The target is a DUF6508 domain-containing protein from Stenotrophomonas: MTLEPHLTREQLDCFIEYATSVLRSREAGQDVSPALEEFLAAVYAKGFVVPYDWISAYALHARDLEDAALLQSMDLDAFRRAAITHLRMDRFSEGHLKHLLQTGYFAAMAERARQLRTTLRGTP

The starting antibody Fv, with its heavy and light chains each numbered sequentially: VH: QVQLVQSGAEVKKPGASVKVSCKVSGYTFTNYAMHWVRQAPGKGLEWMGGFEFGDIGRIYAQKFQGRVTMTEDTSTDTAYMELSSLRSEDTAVYYCATTFFDDDGGKRSDPWGRGTLVTVSS VL: QSALTQPPSASGSPGQSVTISCTGTSSDLLKKGPVSWYQQHPGKAPKLMIYEDSKRLSGVPDRFSGSKSGNTASLTVSGLQAEDEADYYCSSFDLSELAEVFGTGTKVTVL

Backbone model:
């Protein structure tokens, strides 16, 4: 049910930090490619991305996976599953994360991550 | 720099299986996608499927669903493609290919193996 | 059977330009997905030249250029040289099928 190893606060903080950097580059009118590469490298290195049958999830739920309204109802595990799906899809369908930036879904992911972060018991 | 070293040519009879290997040399971290593509003699390129090292997900082209299995051994940085119930029309060169970014998130590279000829004949 | 159609051949003299088209058989395949272009010399593995419609891989000469308009992508080889004689394939990831698709291929001849 819940992905293992469980998502840590540090992993979620890494996602938020680097996703925010991507959004700032976009707002500044910069080429987002360097920021996206850094985001991917950081979240993979931190262990945010774990093995999960994202291909079956995408095949069954493709429309839901790009619906920002449904994103707002996701708990931490559902959010992580959706995020992993998009991160792995970008390895196969080039420009997938750029597409999510253009639709506003990437910004919605960053916002949902921040909301979910406030529900975790944090270190000082 | 990164090289994909494939196993040698194979001759098989109809109904047999073949397992082709692809060893990644010059890179030891498994966060890149591996693709398998075949090419029958005198024909075009045909994508068979792919997976990312360290993941359990596999994408198989519909044509090969049920006959192909793609696996890995992360301890040896080796990918495998197994095709079962071979027929003469499976005679082809089988390629592995990947995408990675060099050190420091720099330039993109998309290396291909040299190919493995699989001949299916009675 | 391929979802990406290319002309079977194209030719030009040294120094001229050749343009290869790649069209999705479904009307929106290439509208949704980025296009890559591969070059293959006889007996060799394919080599990626262009990705994300128009980006050249490092080391690819700038005489190779890609573009896309609607459901059709194009590869243009300008300043044609003898070593450009090869087969060229377009490709794109088809999200509806969760599969990479290669075009039918174009043999470029340098006259």
């Amino acid at each position: 049910m819940t992905l293992e190893p469980h998502l840590t606060r540090e992993q979620l903080d890494c996602f938020i930090e680097y996703a925010t950097s991507v959004l700032r580059s976009r707002e500044a009118g910069q080429d987002v490619s360097p920021a996206l590469e850094e985001f991917l490298a950081a979240v993979y290195a931190k262990g945010f991305v774990v093995p999960y049958d994202w291909i079956s999830a995408y095949a069954l739920h493709a429309r839901d996976l790009e619906d920002a309204a449904l994103l707002q109802s996701m708990d931490l595990d559902a959010f992580r599953r959706a995020a992993i799906t998009h991160l792995r899809m970008d390895r196969f369908s080039e420009g997938h994360l750029k597409h999510l930036l253009q639709t506003g879904y990437f910004a919605a992911m960053a916002e949902r991550a921040r909301q979910l972060r406030t529900t975790l018991r944090g270190t000082p | 720099q990164v090289q994909l070293v494939q196993s040698g040519a194979e001759v098989k009879k109809p109904g047999a299986s073949v397992k082709v290997s692809c060893k990644v040399s010059g890179y030891t971290f498994t966060n890149y996608a591996m693709h398998w593509v075949r090419q029958a003699p005198g024909k075009g390129l045909e994508w068979m499927g792919g997976f990312e090292f360290g993941d359990i997900g596999r994408i198989y082209a519909q044509k090969f669903q049920g006959r192909v299995t793609m696996t890995e051994d992360t301890s040896t940085d080796t990918a495998y493609m197994e095709l079962s119930s071979l027929r003469s029309e499976d005679t082809a060169v089988y390629y592995c290919a990947t995408t990675f970014f060099d050190d420091d998130g720099g330039k993109r590279s998309d290396p291909w193996g040299r190919g493995t000829l699989v001949t299916v004949s009675s | 059977q391929s979802a990406l159609t290319q002309p079977p051949s194209a030719s030009g003299s040294p120094g001229q330009s050749v343009t290869i088209s790649c069209t999705g058989t479904s009307s929106d395949l290439l509208k949704k997905g980025p296009v890559s272009w591969y070059q293959q010399h006889p007996g060799k593995a394919p080599k990626l030249m262009i990705y994300e419609d128009s980006k050249r891989l490092s080391g690819v000469p700038d005489r190779f250029s890609g573009s896309k308009s609607g459901n059709t992508a194009s590869l243009t080889v300008s300043g044609l040289q003898a070593e450009d004689e090869a087969d060229y394939y377009c490709s794109s990831f088809d999200l509806s099928e969760l599969a990479e698709v290669f075009g039918t291929g174009t043999k470029v001849t340098v006259l």

Every structure and binding outcome here is a computed prediction, and none is measured in an assay.

## Mutant 1: light 93 and 98

Our first pass, on light Phe93 to Trp and light Leu98 to Gly in CDR-L3, predicts much weaker binding than the starting design, our reference. Phe93 rests against target Phe92 and Ser93, whereas the larger Trp meets target Ala59 instead. Leu98 covers target Tyr58 and Ala59, and Gly has no side chain to do that. The pose shifts, and heavy-chain contacts with target Phe92, Tyr44 and Pro51 slip. Either replacement could be responsible, and we keep neither.

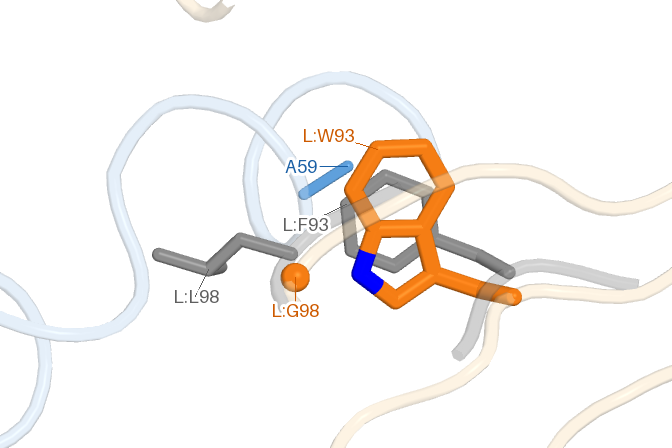
Light Phe93 to Trp and Leu98 to Gly near target Ala59, with the old binder laid onto the new pose, old side chains in gray, new ones in orange and target residues in blue. Only one of the repeated predictions is pictured each time, with dashes for its possible hydrogen bonds; the text follows the consensus of the predictions, so the two can differ.

## Mutant 2: heavy 55 and 105

With heavy Asp55 to Ser in CDR-H2 and heavy Gly105 to Leu in CDR-H3, predicted affinity falls. Asp55 makes a salt bridge with target Arg88 and a hydrogen bond to target Trp54. The short, neutral Ser only grazes that arginine, and neighboring heavy Ile56 lets go of target Pro51 and Tyr52. Position 105 has no lasting contact either way, so the missing carboxylate is the likelier cause. The reference stands.

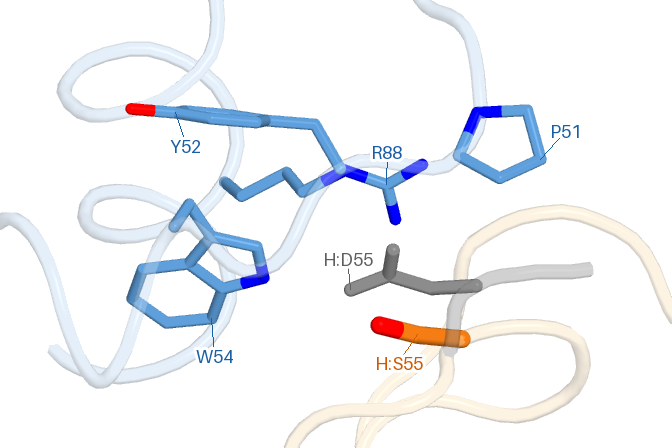
Heavy Asp55 to Ser, with target Pro51, Tyr52, Trp54 and Arg88.

## Mutant 3: light 31 and 95

The sequence containing light Lys31 to Arg in CDR-L1 and light Leu95 to Tyr in CDR-L3 is predicted to bind more tightly. Neither residue at 31 engages the target steadily, so look at 95. Leu reaches only target Met89. Tyr keeps that contact, extends to target Tyr58, and both touches and hydrogen bonds to target Ser93 and His96. A ring with a polar tip seems well suited to this partly greasy, partly polar patch. Both replacements enter the reference.

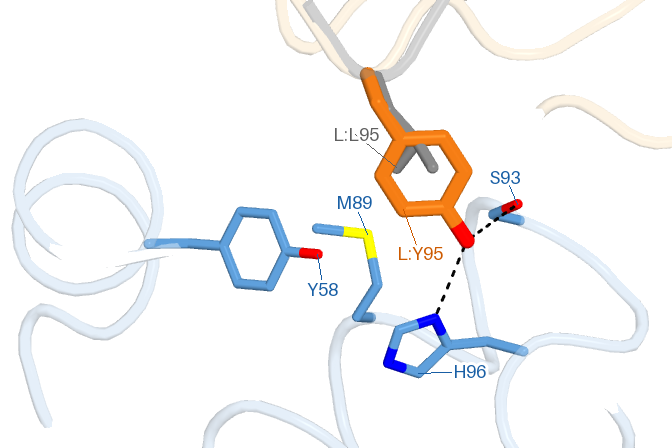
Light Leu95 to Tyr, with target Tyr58, Met89, Ser93 and His96.

## Mutant 4: light 95 and 98

A look at light Tyr95 to Gln with light Leu98 to Gly suggests a large drop in predicted binding. Gln is polar, but it makes none of the tyrosine's hydrogen bonds and holds on to target Tyr58 alone. Gly98 again gives up target Tyr58 and Ala59, and again the pose moves. CDR-L3 probably needs bulk here to stay seated, although we cannot divide the blame. We discard both.

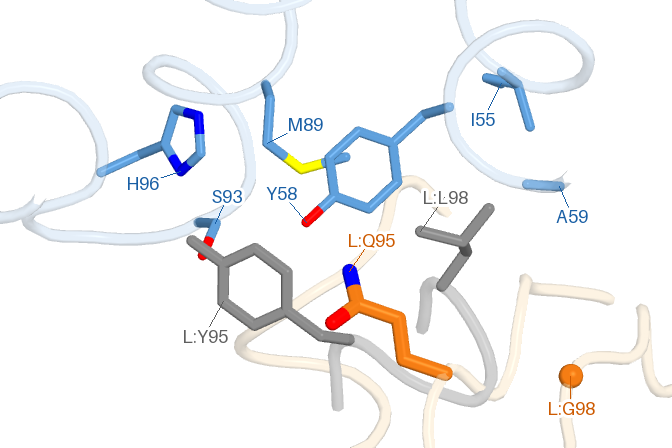
Light Tyr95 to Gln and Leu98 to Gly, with target Ile55, Tyr58, Ala59, Met89, Ser93 and His96.

## Mutant 5: heavy 59 and light 93

As a result of heavy Ile59 to Leu in CDR-H2 and light Phe93 to Ile, much of the predicted affinity is lost. In the reference, Ile59 lies against target Trp54, Ile55 and Phe92, while Phe93 meets target Met89, Phe92 and Ser93. The mutant cannot be placed reliably, so we have no new contacts to read. Both replacements stay hydrophobic, which hints that shape matters around target Phe92. Neither is kept.

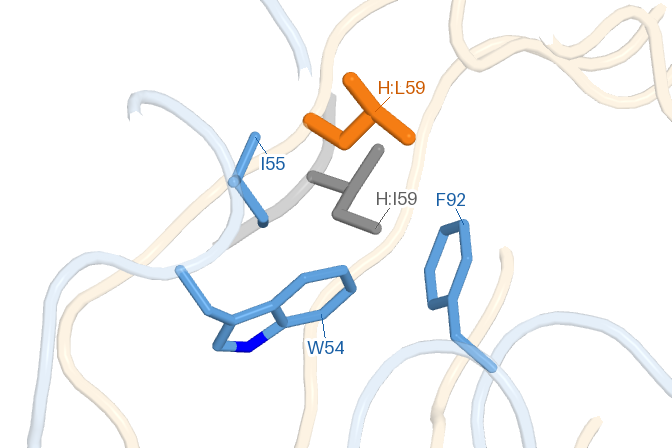
Heavy Ile59 to Leu, with target Trp54, Ile55 and Phe92.

## Mutant 6: light 52 and 93

The sequence carrying light Glu52 to Asp in CDR-L2 and light Phe93 to Leu is expected to bind far more loosely. In the reference, light Glu52 pairs with target Lys98 while sitting against the like-charged target Glu94. Once more, no dependable complex emerges. Trp, Ile and Leu at light 93 have now all fared badly, always with a second replacement, so a preference for Phe is plausible but unproven. The reference is unchanged.

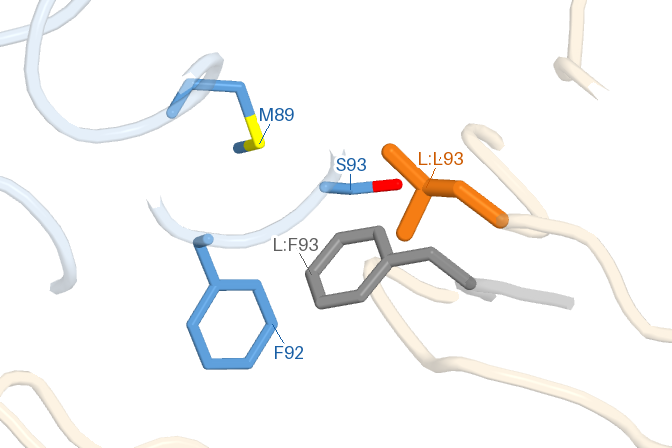
Light Phe93 to Leu, with target Met89, Phe92 and Ser93.

## Mutant 7: heavy 51 and 58

A pass on heavy Phe51 to Asn and heavy Arg58 to Pro, both in CDR-H2, predicts severe harm to binding. The original residues merely brush target Phe92 and Ile55, respectively, yet the mutant's position on the target becomes uncertain. Direct contacts do not explain this. Perhaps losing a ring, or constraining the backbone with proline, distorts the loop. We leave both behind.

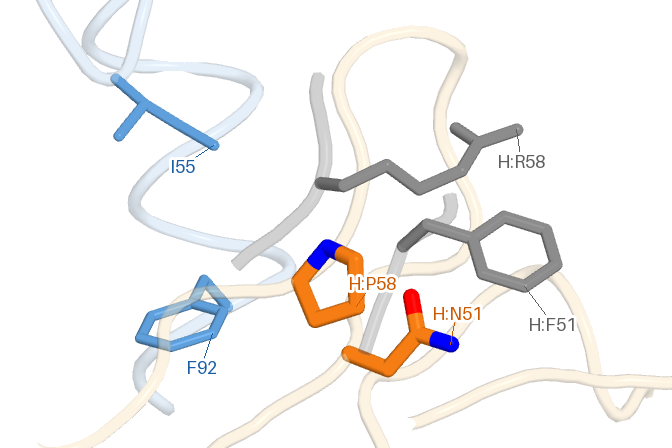
Heavy Phe51 to Asn and Arg58 to Pro, with target Ile55 and Phe92.

## Mutant 8: heavy 108 and light 52

With heavy Arg108 to Lys in CDR-H3 and light Glu52 to Asp, computed affinity declines. Lys keeps the salt bridge to target Glu94, and Asp keeps the one to target Lys98. The shorter Asp withdraws from Glu94, easing a repulsion but giving up contact, and light Lys55 finds target Asp31. These contacts offer no clear reason for the decline, so we simply retain the reference. Since Asp52 permits a defined complex here, Leu93 looks more suspect in mutant 6.

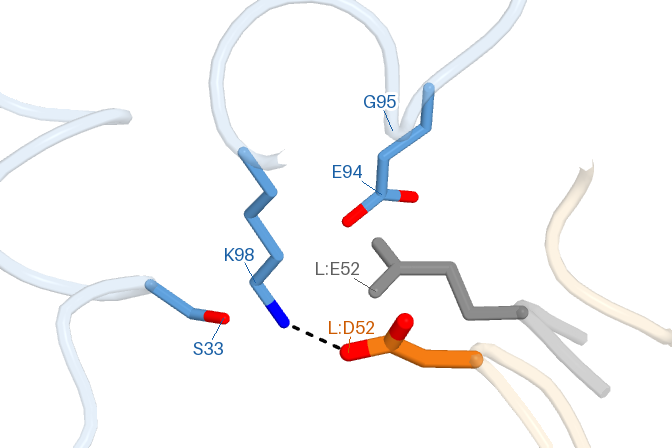
Light Glu52 to Asp, with target Ser33, Glu94, Gly95 and Lys98.

## Mutant 9: light 95 and 100

The sequence containing light Tyr95 to Trp and light Glu100 to Asp, both in CDR-L3, binds much more loosely in the prediction. Trp touches the same target residues as Tyr, namely Tyr58, Met89, Ser93 and His96, but the hydrogen bonds to Ser93 and His96 vanish. Position 100 only skims target Phe92 in either form. Taken with Leu and Gln at 95, this suggests that the site wants the ring and the hydroxyl together. Tyr95 and Glu100 stay.

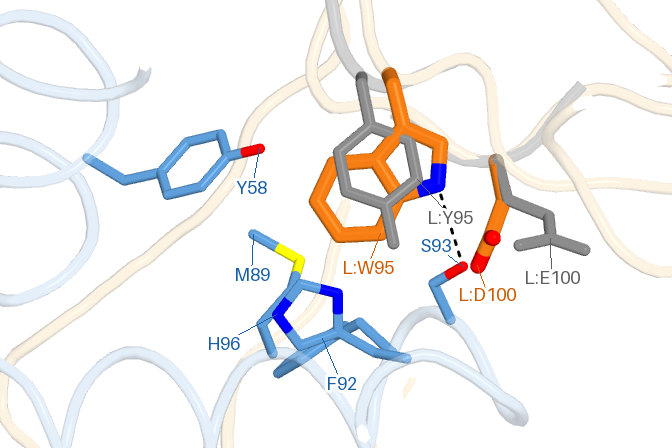
Light Tyr95 to Trp and Glu100 to Asp, with target Tyr58, Met89, Phe92, Ser93 and His96.

## Mutant 10: heavy 50 and 108

Checking heavy Gly50 to Phe in CDR-H2 with heavy Arg108 to His, we find predicted binding sharply reduced. Where Gly hardly meets target Phe92, the new ring presses against it and target Arg91. But heavy Ala33 loses Phe92, and light Tyr95 loses target Ser93, which may reflect crowding. Meanwhile His108, shorter and mostly uncharged, forfeits the salt bridge to target Glu94. New contacts need not repay the ones displaced, and we keep the reference.

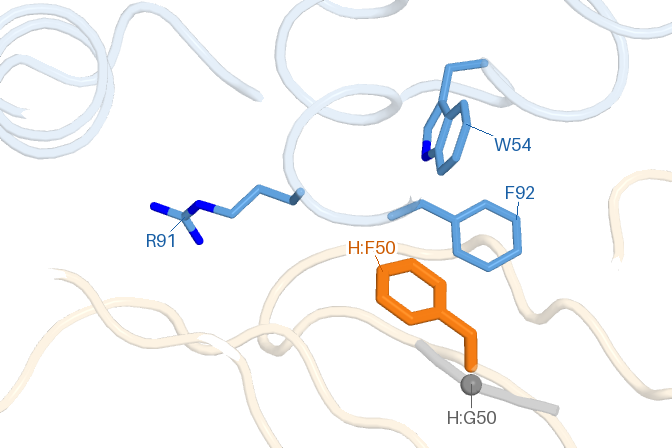
Heavy Gly50 to Phe, with target Trp54, Arg91 and Phe92.

## Mutant 11: heavy 51 and 101

Following heavy Phe51 to Thr and heavy Phe101 to Arg, the latter in CDR-H3, some predicted affinity is lost. Thr51, like Phe, stays at the fringe of target Phe92. Position 101 moves from target Glu37 to target Glu94, without forming a salt bridge. Elsewhere, heavy Glu52 trades target Tyr44 for Trp54 and Phe92, and heavy His35 loses Phe92. That rearrangement may be the cost, and neither replacement goes forward.

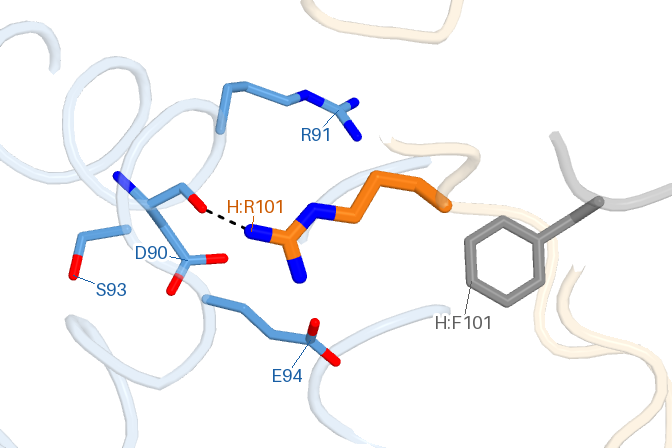
Heavy Phe101 to Arg, with the old binder laid onto the new pose and target Asp90, Arg91, Ser93 and Glu94 drawn.

## Mutant 12: heavy 52 and 56

The sequence with heavy Glu52 to Lys and heavy Ile56 to Val, both in CDR-H2, is predicted to bind far more weakly. Heavy Glu52 hydrogen bonds to target Tyr44 and forms salt bridges with target Arg88 and Arg91, while Ile56 leans on target Pro51 and Tyr52. The mutant yields no trustworthy arrangement. A positive charge facing those arginines is the natural suspect, though the smaller Val may contribute. We drop both.

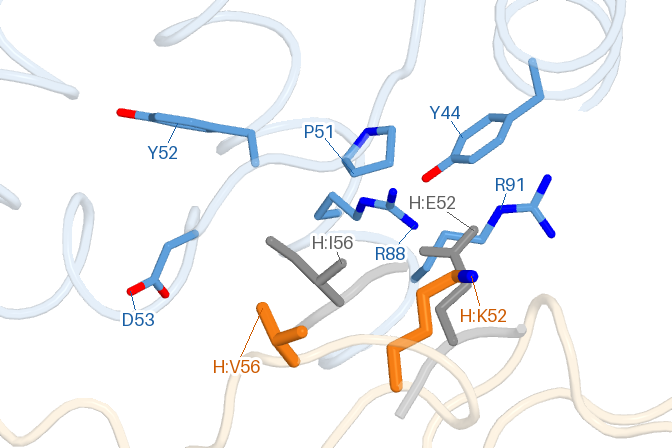
Heavy Glu52 to Lys and Ile56 to Val, with target Tyr44, Pro51, Tyr52, Asp53, Arg88 and Arg91.

## Mutant 13: heavy 102 and light 98

A pass on heavy Asp102 to Thr in CDR-H3 and light Leu98 to Ile predicts stronger binding. Ile keeps target Tyr58 and Ala59 and also reaches target Ile55. Position 102 makes no persistent contact before or after, but its loop adjusts: heavy Phe100 settles against target Arg91 and Glu94 as heavy Phe101 leaves target Glu37. The gain could come from either site, and both replacements join the reference.

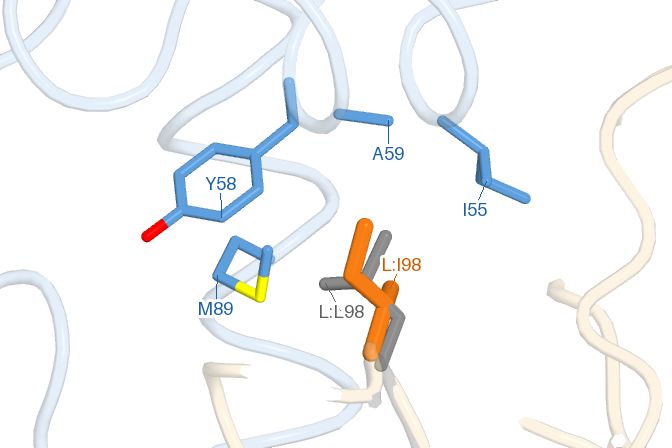
Light Leu98 to Ile, with target Ile55, Tyr58, Ala59 and Met89.

## Mutant 14: heavy 52 and light 34

As a result of heavy Glu52 to Gln and light Pro34 to Asn, the latter in CDR-L1, predicted affinity is gained. Gln gives up the salt bridge to target Arg88 but hydrogen bonds to it, keeps the bond to target Tyr44, and nestles against target Arg91 and Phe92. So a negative charge appears dispensable here. Pro34 simply touches target Ser93 and Glu94, whereas Asn hydrogen bonds to the Glu94 backbone, which proline's side chain cannot do. Either amide may help, and we keep both.

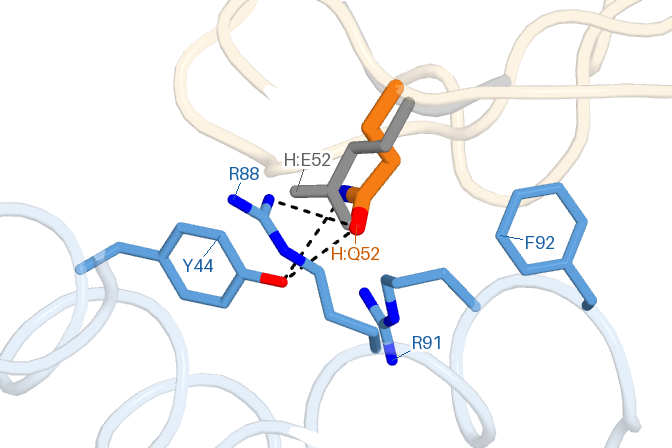
Heavy Glu52 to Gln, with target Tyr44, Arg88, Arg91 and Phe92.

## What the target wants

Mutant 14 is the best design overall, with a confidently modelled interface and far stronger predicted binding than the start. It carries heavy Gln52 and Thr102, and light Arg31, Asn34, Tyr95 and Ile98.

Here is its sequence: VH: QVQLVQSGAEVKKPGASVKVSCKVSGYTFTNYAMHWVRQAPGKGLEWMGGFQFGDIGRIYAQKFQGRVTMTEDTSTDTAYMELSSLRSEDTAVYYCATTFFTDDGGKRSDPWGRGTLVTVSS VL: QSALTQPPSASGSPGQSVTISCTGTSSDLLRKGNVSWYQQHPGKAPKLMIYEDSKRLSGVPDRFSGSKSGNTASLTVSGLQAEDEADYYCSSFDYSEIAEVFGTGTKVTVL

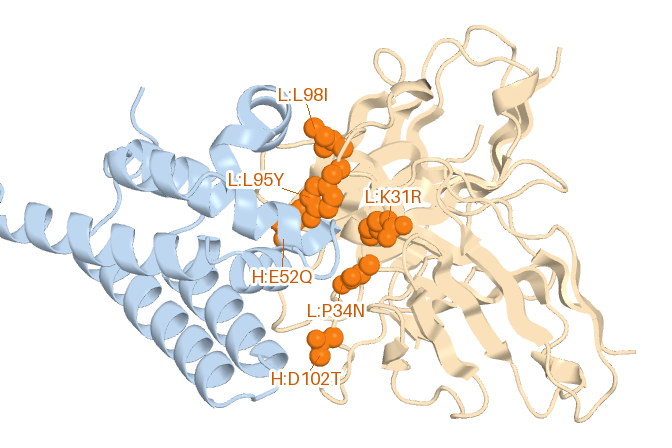
The whole final complex, with the target in pale blue, the binder in pale orange and side chains that differ from the start as orange spheres.

Remembering that every replacement comes paired with another, what do the predictions favor? They favor a close fit around target Phe92, from heavy Ala33, His35 and Ile59 and light Phe93, with room left at heavy Gly50. They favor Tyr at light 95, whose hydroxyl can reach target Ser93 and His96, and a branched hydrophobic side chain at light 98 against target Tyr58 and Ala59.

Around target Tyr44, Trp54 and Arg88, they favor a neutral amide at heavy 52 and an acid at heavy 55, with heavy Ile56 covering target Pro51 and Tyr52. Around target Glu94 and Lys98, they favor heavy Arg108, light Glu52 and a hydrogen bond donor at light 34.

They argue against a positive charge at heavy 52, bulk at heavy 50, Gly at light 98, and disturbing heavy Phe51 and Arg58. And they urge caution with seemingly conservative swaps at light 93 and 95, where the exact shape and polar groups appear to matter.